Antibody Fv variants against a Streptomyces DUF2087 domain-containing protein

Target, the DUF2087 domain-containing protein (residues cited without a prefix): MSQNTDQPSAAARTHEPSDRTPRGVGDLFSGGRLVAIPRKAARREQLLAHLTETLFAPDREYSEPEVNDALRTVHEDCSALRRYLITSGHLTRTRDGSSYRRATTTR

Starting Fv (heavy chain H: and light chain L:, each numbered sequentially): VH: QVQLVQSGAEVKKPGASVKVSCKASGYTFTDAAIHWVRQAPGQGLEWMGFIFTGDGLTNYAQKVQGRVTMTADTSTSTAYMDLRSLRSDDTAVYYCAREDDEDNEIVWGQGTTVTVSS VL: DIVMTQTPLSLSVTPGQPASISCKSSQSLLDSNDDIDVYWYLQKPGQPPQLLIYEVSNRASGVPDRFSGSGSGTDFTLKISRVEAEDVGIYYCMQELVLPPTFGQGTKVEIK

Modelled complex:
Amino acid sequence: MSQNTDQPSAAARTHEPSDRTPRGVGDLFSGGRLVAIPRKAARREQLLAHLTETLFAPDREYSEPEVNDALRTVHEDCSALRRYLITSGHLTRTRDGSSYRRATTTR
Amino acid sequence: QVQLVQSGAEVKKPGASVKVSCKASGYTFTDAAIHWVRQAPGQGLEWMGFIFTGDGLTNYAQKVQGRVTMTADTSTSTAYMDLRSLRSDDTAVYYCAREDDEDNEIVWGQGTTVTVSS
Amino acid sequence: DIVMTQTPLSLSVTPGQPASISCKSSQSLLDSNDDIDVYWYLQKPGQPPQLLIYEVSNRASGVPDRFSGSGSGTDFTLKISRVEAEDVGIYYCMQELVLPPTFGQGTKVEIK
């Protein structure tokens, strides 16, 4: 499985669901890093759901530095991604910002 | 040419379900979101939700959450919107619309009239 | 949800005269990326909506240059420099910065 291009490809199997590389979240990455945060809400929601699943465990609490560190593994502007994760409802946080967790239901 | 062609008009009774289809052509179906928007008679536009057809991700408007299911069949390039437990205030024209992050062309289907009456 | 409020709700215009439609959001649509995702649609009688303006001020393909969009923050405007008979219909603003996307109530434009 290649993760080093903006146009990932995989050997297709003609009789299976998703048997070729559909335009999914993988197209947003180059070399394991996010190229740009999508401008449009539907594509951005696809990214935010992916990041939630891959970077954050359910039923765990994270500090803001821990959230930033996880996000920095994929994008240097971790503050923007953190804000989108909160406003989209994928993460919740306490009023003082001391603790973050995955929401149990996404929108 | 991007084109969305929707199924024909439906007449339903309260409590029934309706499934509207939206067949896409002229682009790679799995590259874009399909949004569903409805318009009650004489009223404005109301967003119902989207499906991103590449991975099946959905997001539904709160007003219809629990009553709507949006699906896609990539083998036929067709999106579906299934609305259950119909009420008279679900009477509307239902549109599908294609949106791709990489272009600024938003294409709408012709609309499907759904009438819910006793 | 972000409420988009259009004024006026109805507009009767002499052919060749300008028209202006306001759309005001219940909260700022400017995010940290400075992108504003505001759209304008025209729905002609008996037709689905068609895109006129994307990203506040960019005309969609095939849209005449008499249409222009502007604004930022909470205040957005669609202008038609000279209204023609083919411009009759209902105009909608929409935001798609934050889910759920929301539409204004619509502005009906007629020729008098």

All structures and effects on binding described here are computed predictions, not measurements.

1. H:F52L replaces a CDR-H2 phenylalanine that lies against the helical target residues R43 and Q46. The mutant ranks better than the start and is carried forward. Leucine keeps those contacts and adds A42, so a smaller nonpolar side chain may fit this helix more closely. Elsewhere, H:D101 gains contact with P38 and a hydrogen bond to the R39 backbone, and L:D37 pairs with R44, while H:D55 loses its packing against Q46.

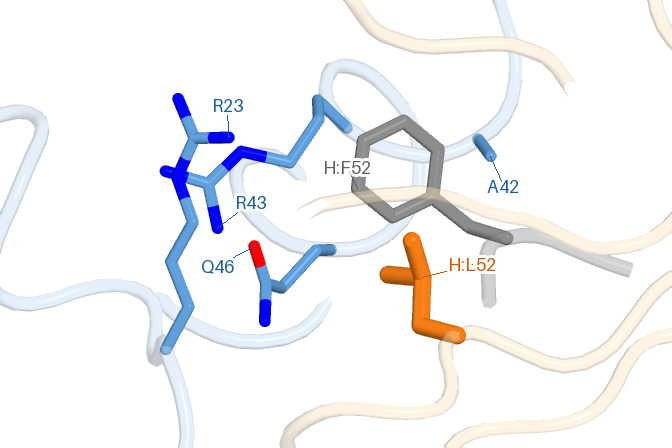
H:F52L beside R23, A42, R43 and Q46, with the old side chain gray, the new one orange and target residues blue. In every panel, a dashed line is a polar contact in that particular model; the text goes by what most predictions agree on, which may be fewer bonds.

2. H:G54Y puts a large ring in place of a CDR-H2 glycine that only grazes P22 and R23. The edit is expected to hurt and is dropped. Tyrosine rests against R23 and G24, and L:E96 gains a hydrogen bond to the A41 backbone. These added contacts do not explain the result, although the ring may be awkward to accommodate beside the target loop.

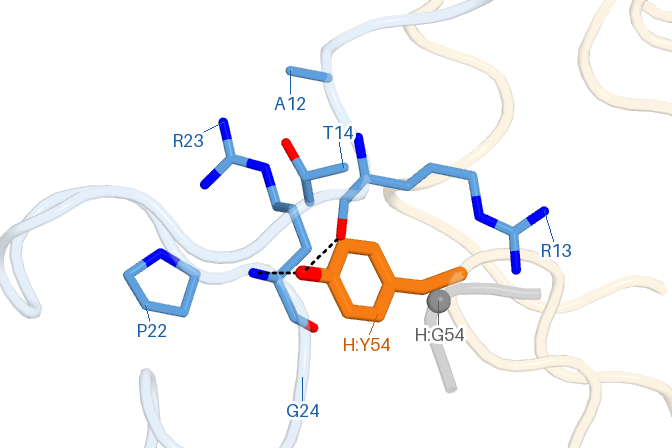
H:G54Y with nearby target residues, including P22, R23 and G24.

3. L:L99P changes a CDR-L3 leucine that contacts A41 and E45. This mutant comes out behind in the prediction, so leucine stays. Proline touches S88 instead, and L:S32 gains a hydrogen bond to D77. In this background, the likely cost is the lost contact with the helix.

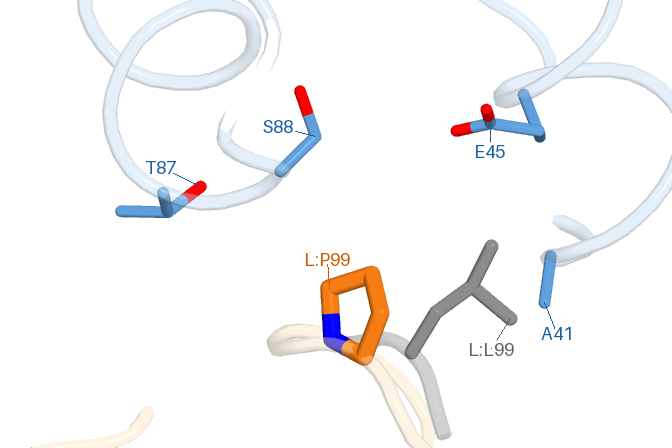
L:L99P with target residues A41, E45, T87 and S88.

4. H:L57F enlarges a CDR-H2 residue that touches Q46 in the best design so far. The prediction puts the mutant ahead, and the edit is kept. Phenylalanine spans E45, Q46 and A49. Covering more of the helix face probably outweighs the loss of a hydrogen bond between the L:E96 backbone and R44.

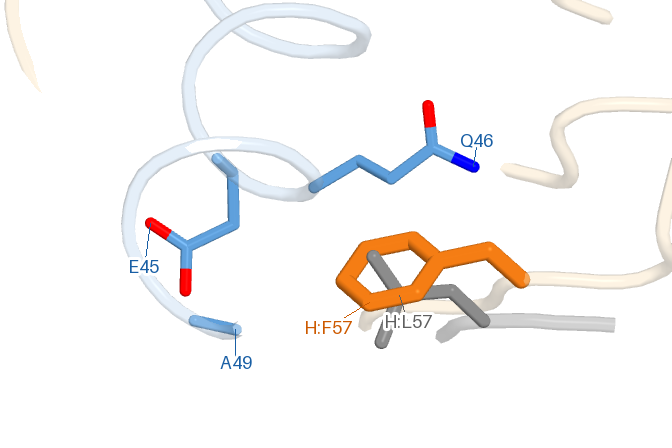
H:L57F with target residues E45, Q46 and A49.

5. L:V56A/L:P101L alters residues in CDR-L2 and CDR-L3, neither of which has a persistent target contact. Together the edits are expected to help, and both enter the best design so far. L:A56 still makes no lasting contact, and L:L101 only brushes A41. New hydrogen bonds link the H:D55 and R23 backbones and join L:S32 to Y84. The benefit may come indirectly from how the loops settle, and neither edit can be credited alone.

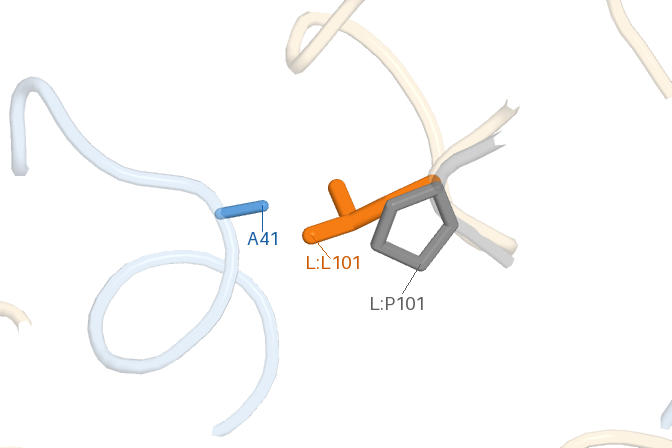
L:P101L with target residue A41.

6. L:V98H replaces a CDR-L3 valine in marginal contact with T87. The ranking is essentially unchanged, and valine is retained. Histidine sits more fully against T87, while L:S32 loses a hydrogen bond to Y84. The gain and the loss may offset each other.

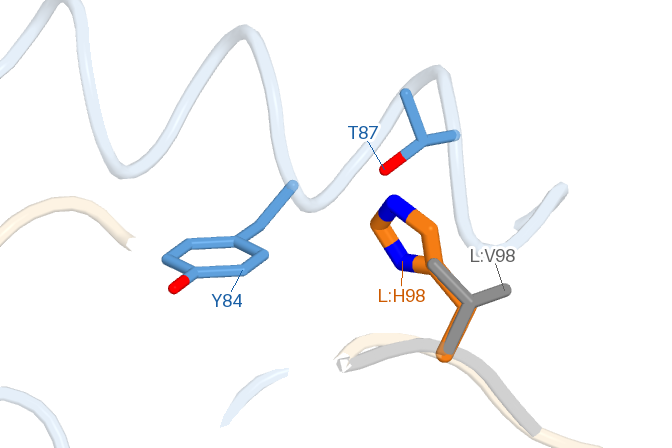
L:V98H near Y84 and T87, with the old binder superimposed on the new pose.

7. H:L52E introduces a negative charge where leucine meets A42, R43 and Q46. The mutant ranks far worse and is discarded. The Fv adopts a different pose, in which glutamate forms a salt bridge with R44. A carboxylate appears poorly suited to the patch that leucine covers, despite the arginines nearby.

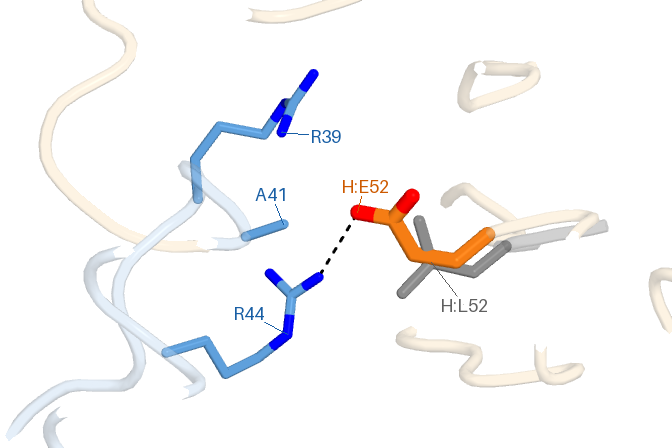
H:L52E near R39, A41 and R44, with the old binder superimposed on the new pose.

8. L:E96D shortens a CDR-L3 glutamate that lies against K40 and A41, hydrogen-bonds to the A41 backbone and bonds through its own backbone to R44. The prediction is about level with the best design so far, which stands. Aspartate preserves only the hydrogen bond to A41, suggesting that the other contacts contribute little.

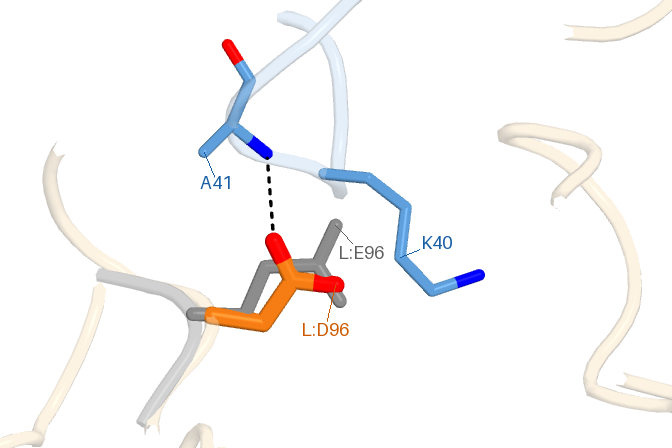
L:E96D near K40 and A41, with the old binder superimposed on the new pose.

9. L:L99P is now made in a design carrying H:L57F/L:V56A/L:P101L, where the leucine still touches A41 and E45. This time it ranks about the same, and it is not adopted. Proline holds on to both A41 and E45, unlike in mutant 3. Meanwhile L:D37 pairs with R44 and L:V98 meets S88, as L:E96 loses contact with K40. The comparison suggests that reaching the helix matters more than which of these residues does so.

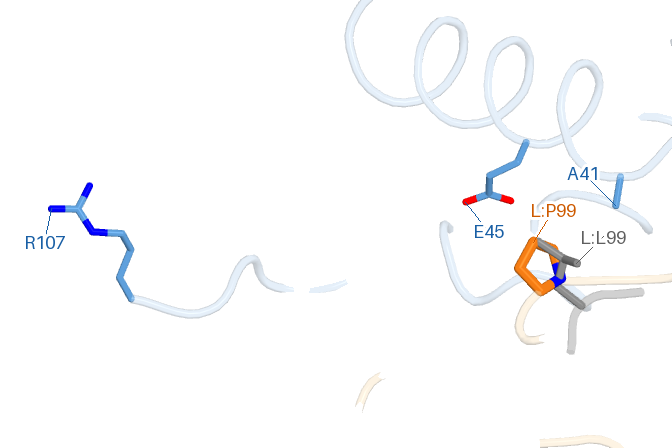
L:L99P with target residues A41, E45 and R107.

10. L:E96M removes the charge of the glutamate that engages K40, A41 and R44. The edit is expected neither to help nor to hurt, and glutamate stays. Methionine only skims A41 and R44, but H:E99 now hydrogen-bonds to the backbone of A41 and A42. Contacts of H:F57 with E45, H:D100 with K40 and H:D101 with R43 are lost. Exposed amides at the start of a helix attract carboxylates, so one acid may be standing in for another.

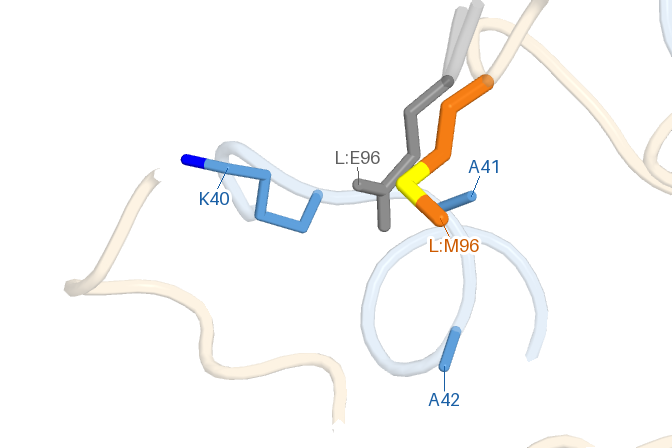
L:E96M with target residues K40, A41 and A42.

11. H:G54A/H:E99D changes the glycine bordering P22 and R23, along with a CDR-H3 glutamate that rests on K40. The pair comes out roughly even and is not carried forward. Alanine contacts R23, aspartate forms a salt bridge with K40, and L:D37 pairs with R44. However, H:D55 loses its backbone hydrogen bond to R23 and its contact with G24. These changes may cancel, but the separate effects of the edits are unknown.

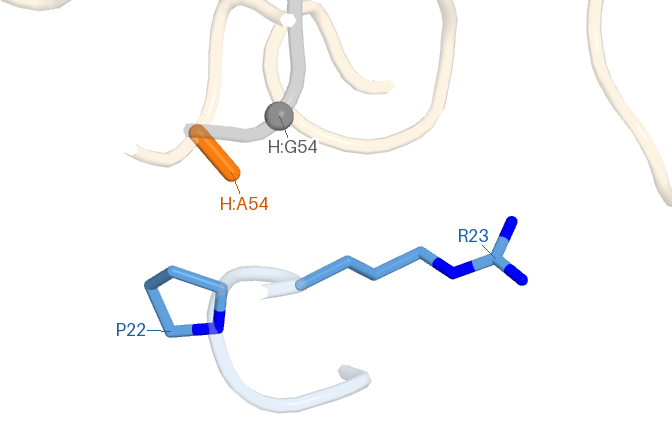
H:G54A with target residues P22 and R23.

12. H:D101Q neutralizes a CDR-H3 aspartate that contacts P38, R39, K40 and R43 and hydrogen-bonds to the R39 and K40 backbone. No clear change in rank follows, so aspartate remains. Glutamine keeps the contacts other than those with R39, while H:D55 loses its backbone bond to R23. A negative charge seems dispensable here, even among basic neighbors.

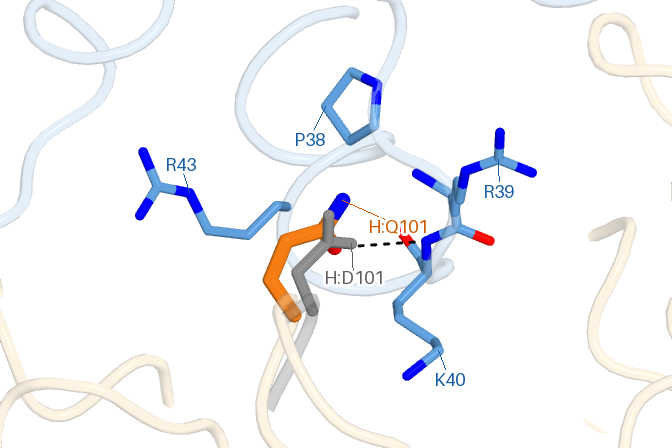
H:D101Q near P38, R39, K40 and R43, with the old binder superimposed on the new pose.

13. H:D31N substitutes an amide for a CDR-H1 acid that leans on R23 and forms a salt bridge with it. The mutant ranks alongside the best design so far without replacing it. Asparagine still touches R23 and hydrogen-bonds to it through its own backbone, which may make up for the missing ion pair.

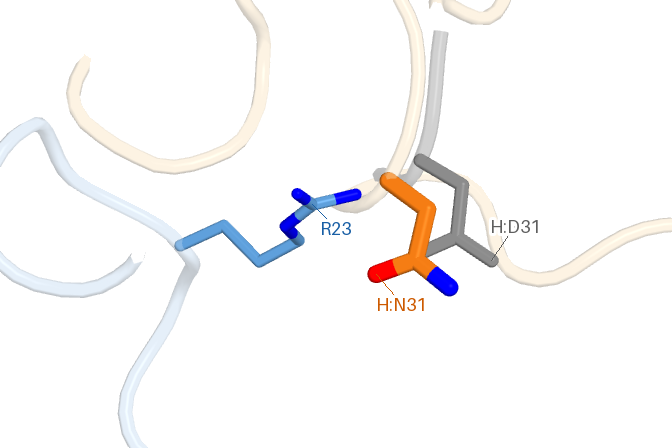
H:D31N with target residue R23.

14. H:D101Y places an aromatic ring where aspartate engages R43 and the loop from P38 to K40. The predicted effect is neutral, and the edit is left out. Tyrosine touches only R43, and L:E96 loses its K40 contact and its backbone bond to R44. The contacts do not explain why the rank holds, but the result agrees with the tolerance seen for glutamine.

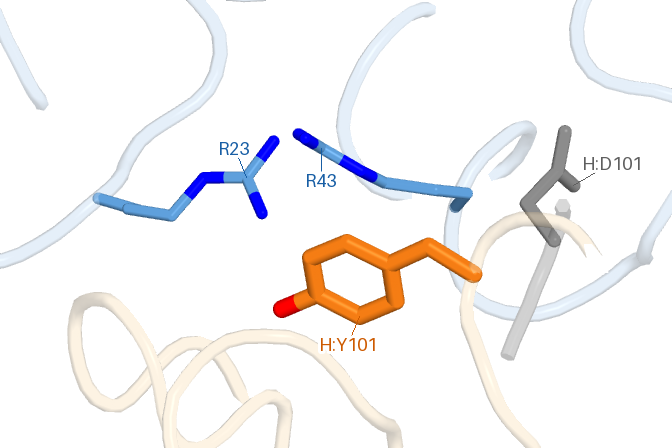
H:D101Y near R23 and R43, with the old binder superimposed on the new pose.

15. H:L52D exchanges the leucine against A42, R43 and Q46 for a short acid. The mutant falls behind in the prediction, and leucine is kept. Aspartate forms salt bridges with R23 and R43 but gives up the leucine's packing. H:D31 trades its R23 salt bridge for a backbone hydrogen bond, H:D55 loses its bond to R23, and H:F50 leaves E45. As with glutamate, new charge pairs apparently cannot replace nonpolar contact at this position.

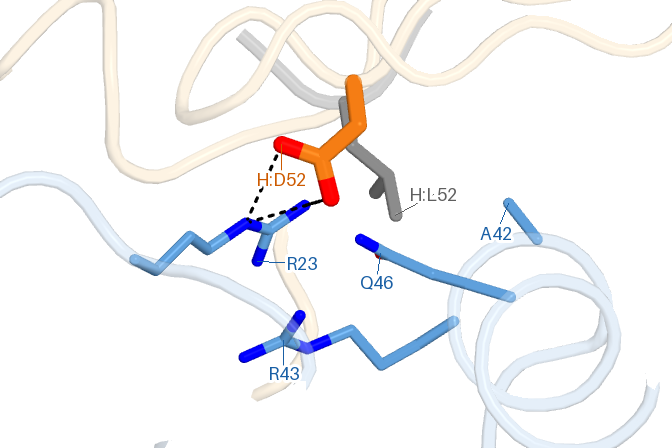
H:L52D with target residues R23, A42, R43 and Q46.

The best design overall is mutant 5, which carries H:F52L/H:L57F/L:V56A/L:P101L. It ranks far better than the start, and its interface is predicted with confidence.

Final Fv: VH: QVQLVQSGAEVKKPGASVKVSCKASGYTFTDAAIHWVRQAPGQGLEWMGFILTGDGFTNYAQKVQGRVTMTADTSTSTAYMDLRSLRSDDTAVYYCAREDDEDNEIVWGQGTTVTVSS VL: DIVMTQTPLSLSVTPGQPASISCKSSQSLLDSNDDIDVYWYLQKPGQPPQLLIYEASNRASGVPDRFSGSGSGTDFTLKISRVEAEDVGIYYCMQELVLPLTFGQGTKVEIK

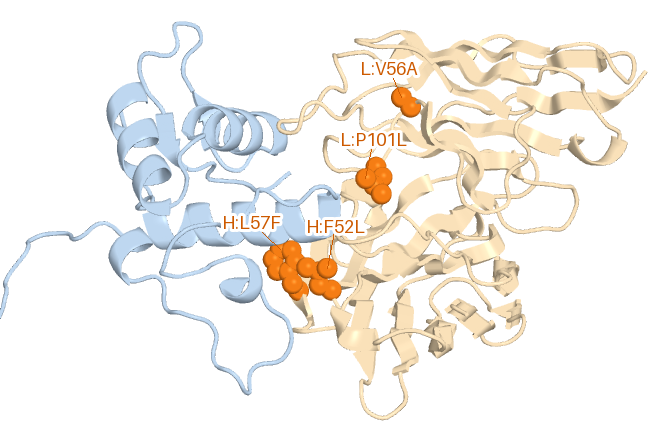
The final complex, with the target pale blue, the binder pale orange and side chains that differ from the start as orange spheres.

The predictions favor a binder that covers the target helix from A41 to A49 with nonpolar side chains of suitable size. The clearest preferences are leucine at H:52, against A42, R43 and Q46, and phenylalanine at H:57, reaching A49. H:F50 and L:L99 lie on the same helix. L:A56 and L:L101 are favored as a pair, although they make little direct contact.

Polar contacts surround this patch. H:D31 and H:D55 engage R23, the acidic CDR-H3 follows P38 to K40, L:E55 pairs with R39, L:E96 and the L:L97 backbone bond to the start of the helix, and L:S32 meets Y84. The acids at H:31, H:101 and L:96 can each be replaced with little change in predicted binding, so complementary charge at those sites appears optional.

The predictions disfavor an acid at H:52, a bulky tyrosine at H:54, and proline at L:99 when it loses touch with the helix. Although this site is rich in basic residues, added salt bridges are not expected to help when they come at the expense of packing on that helix.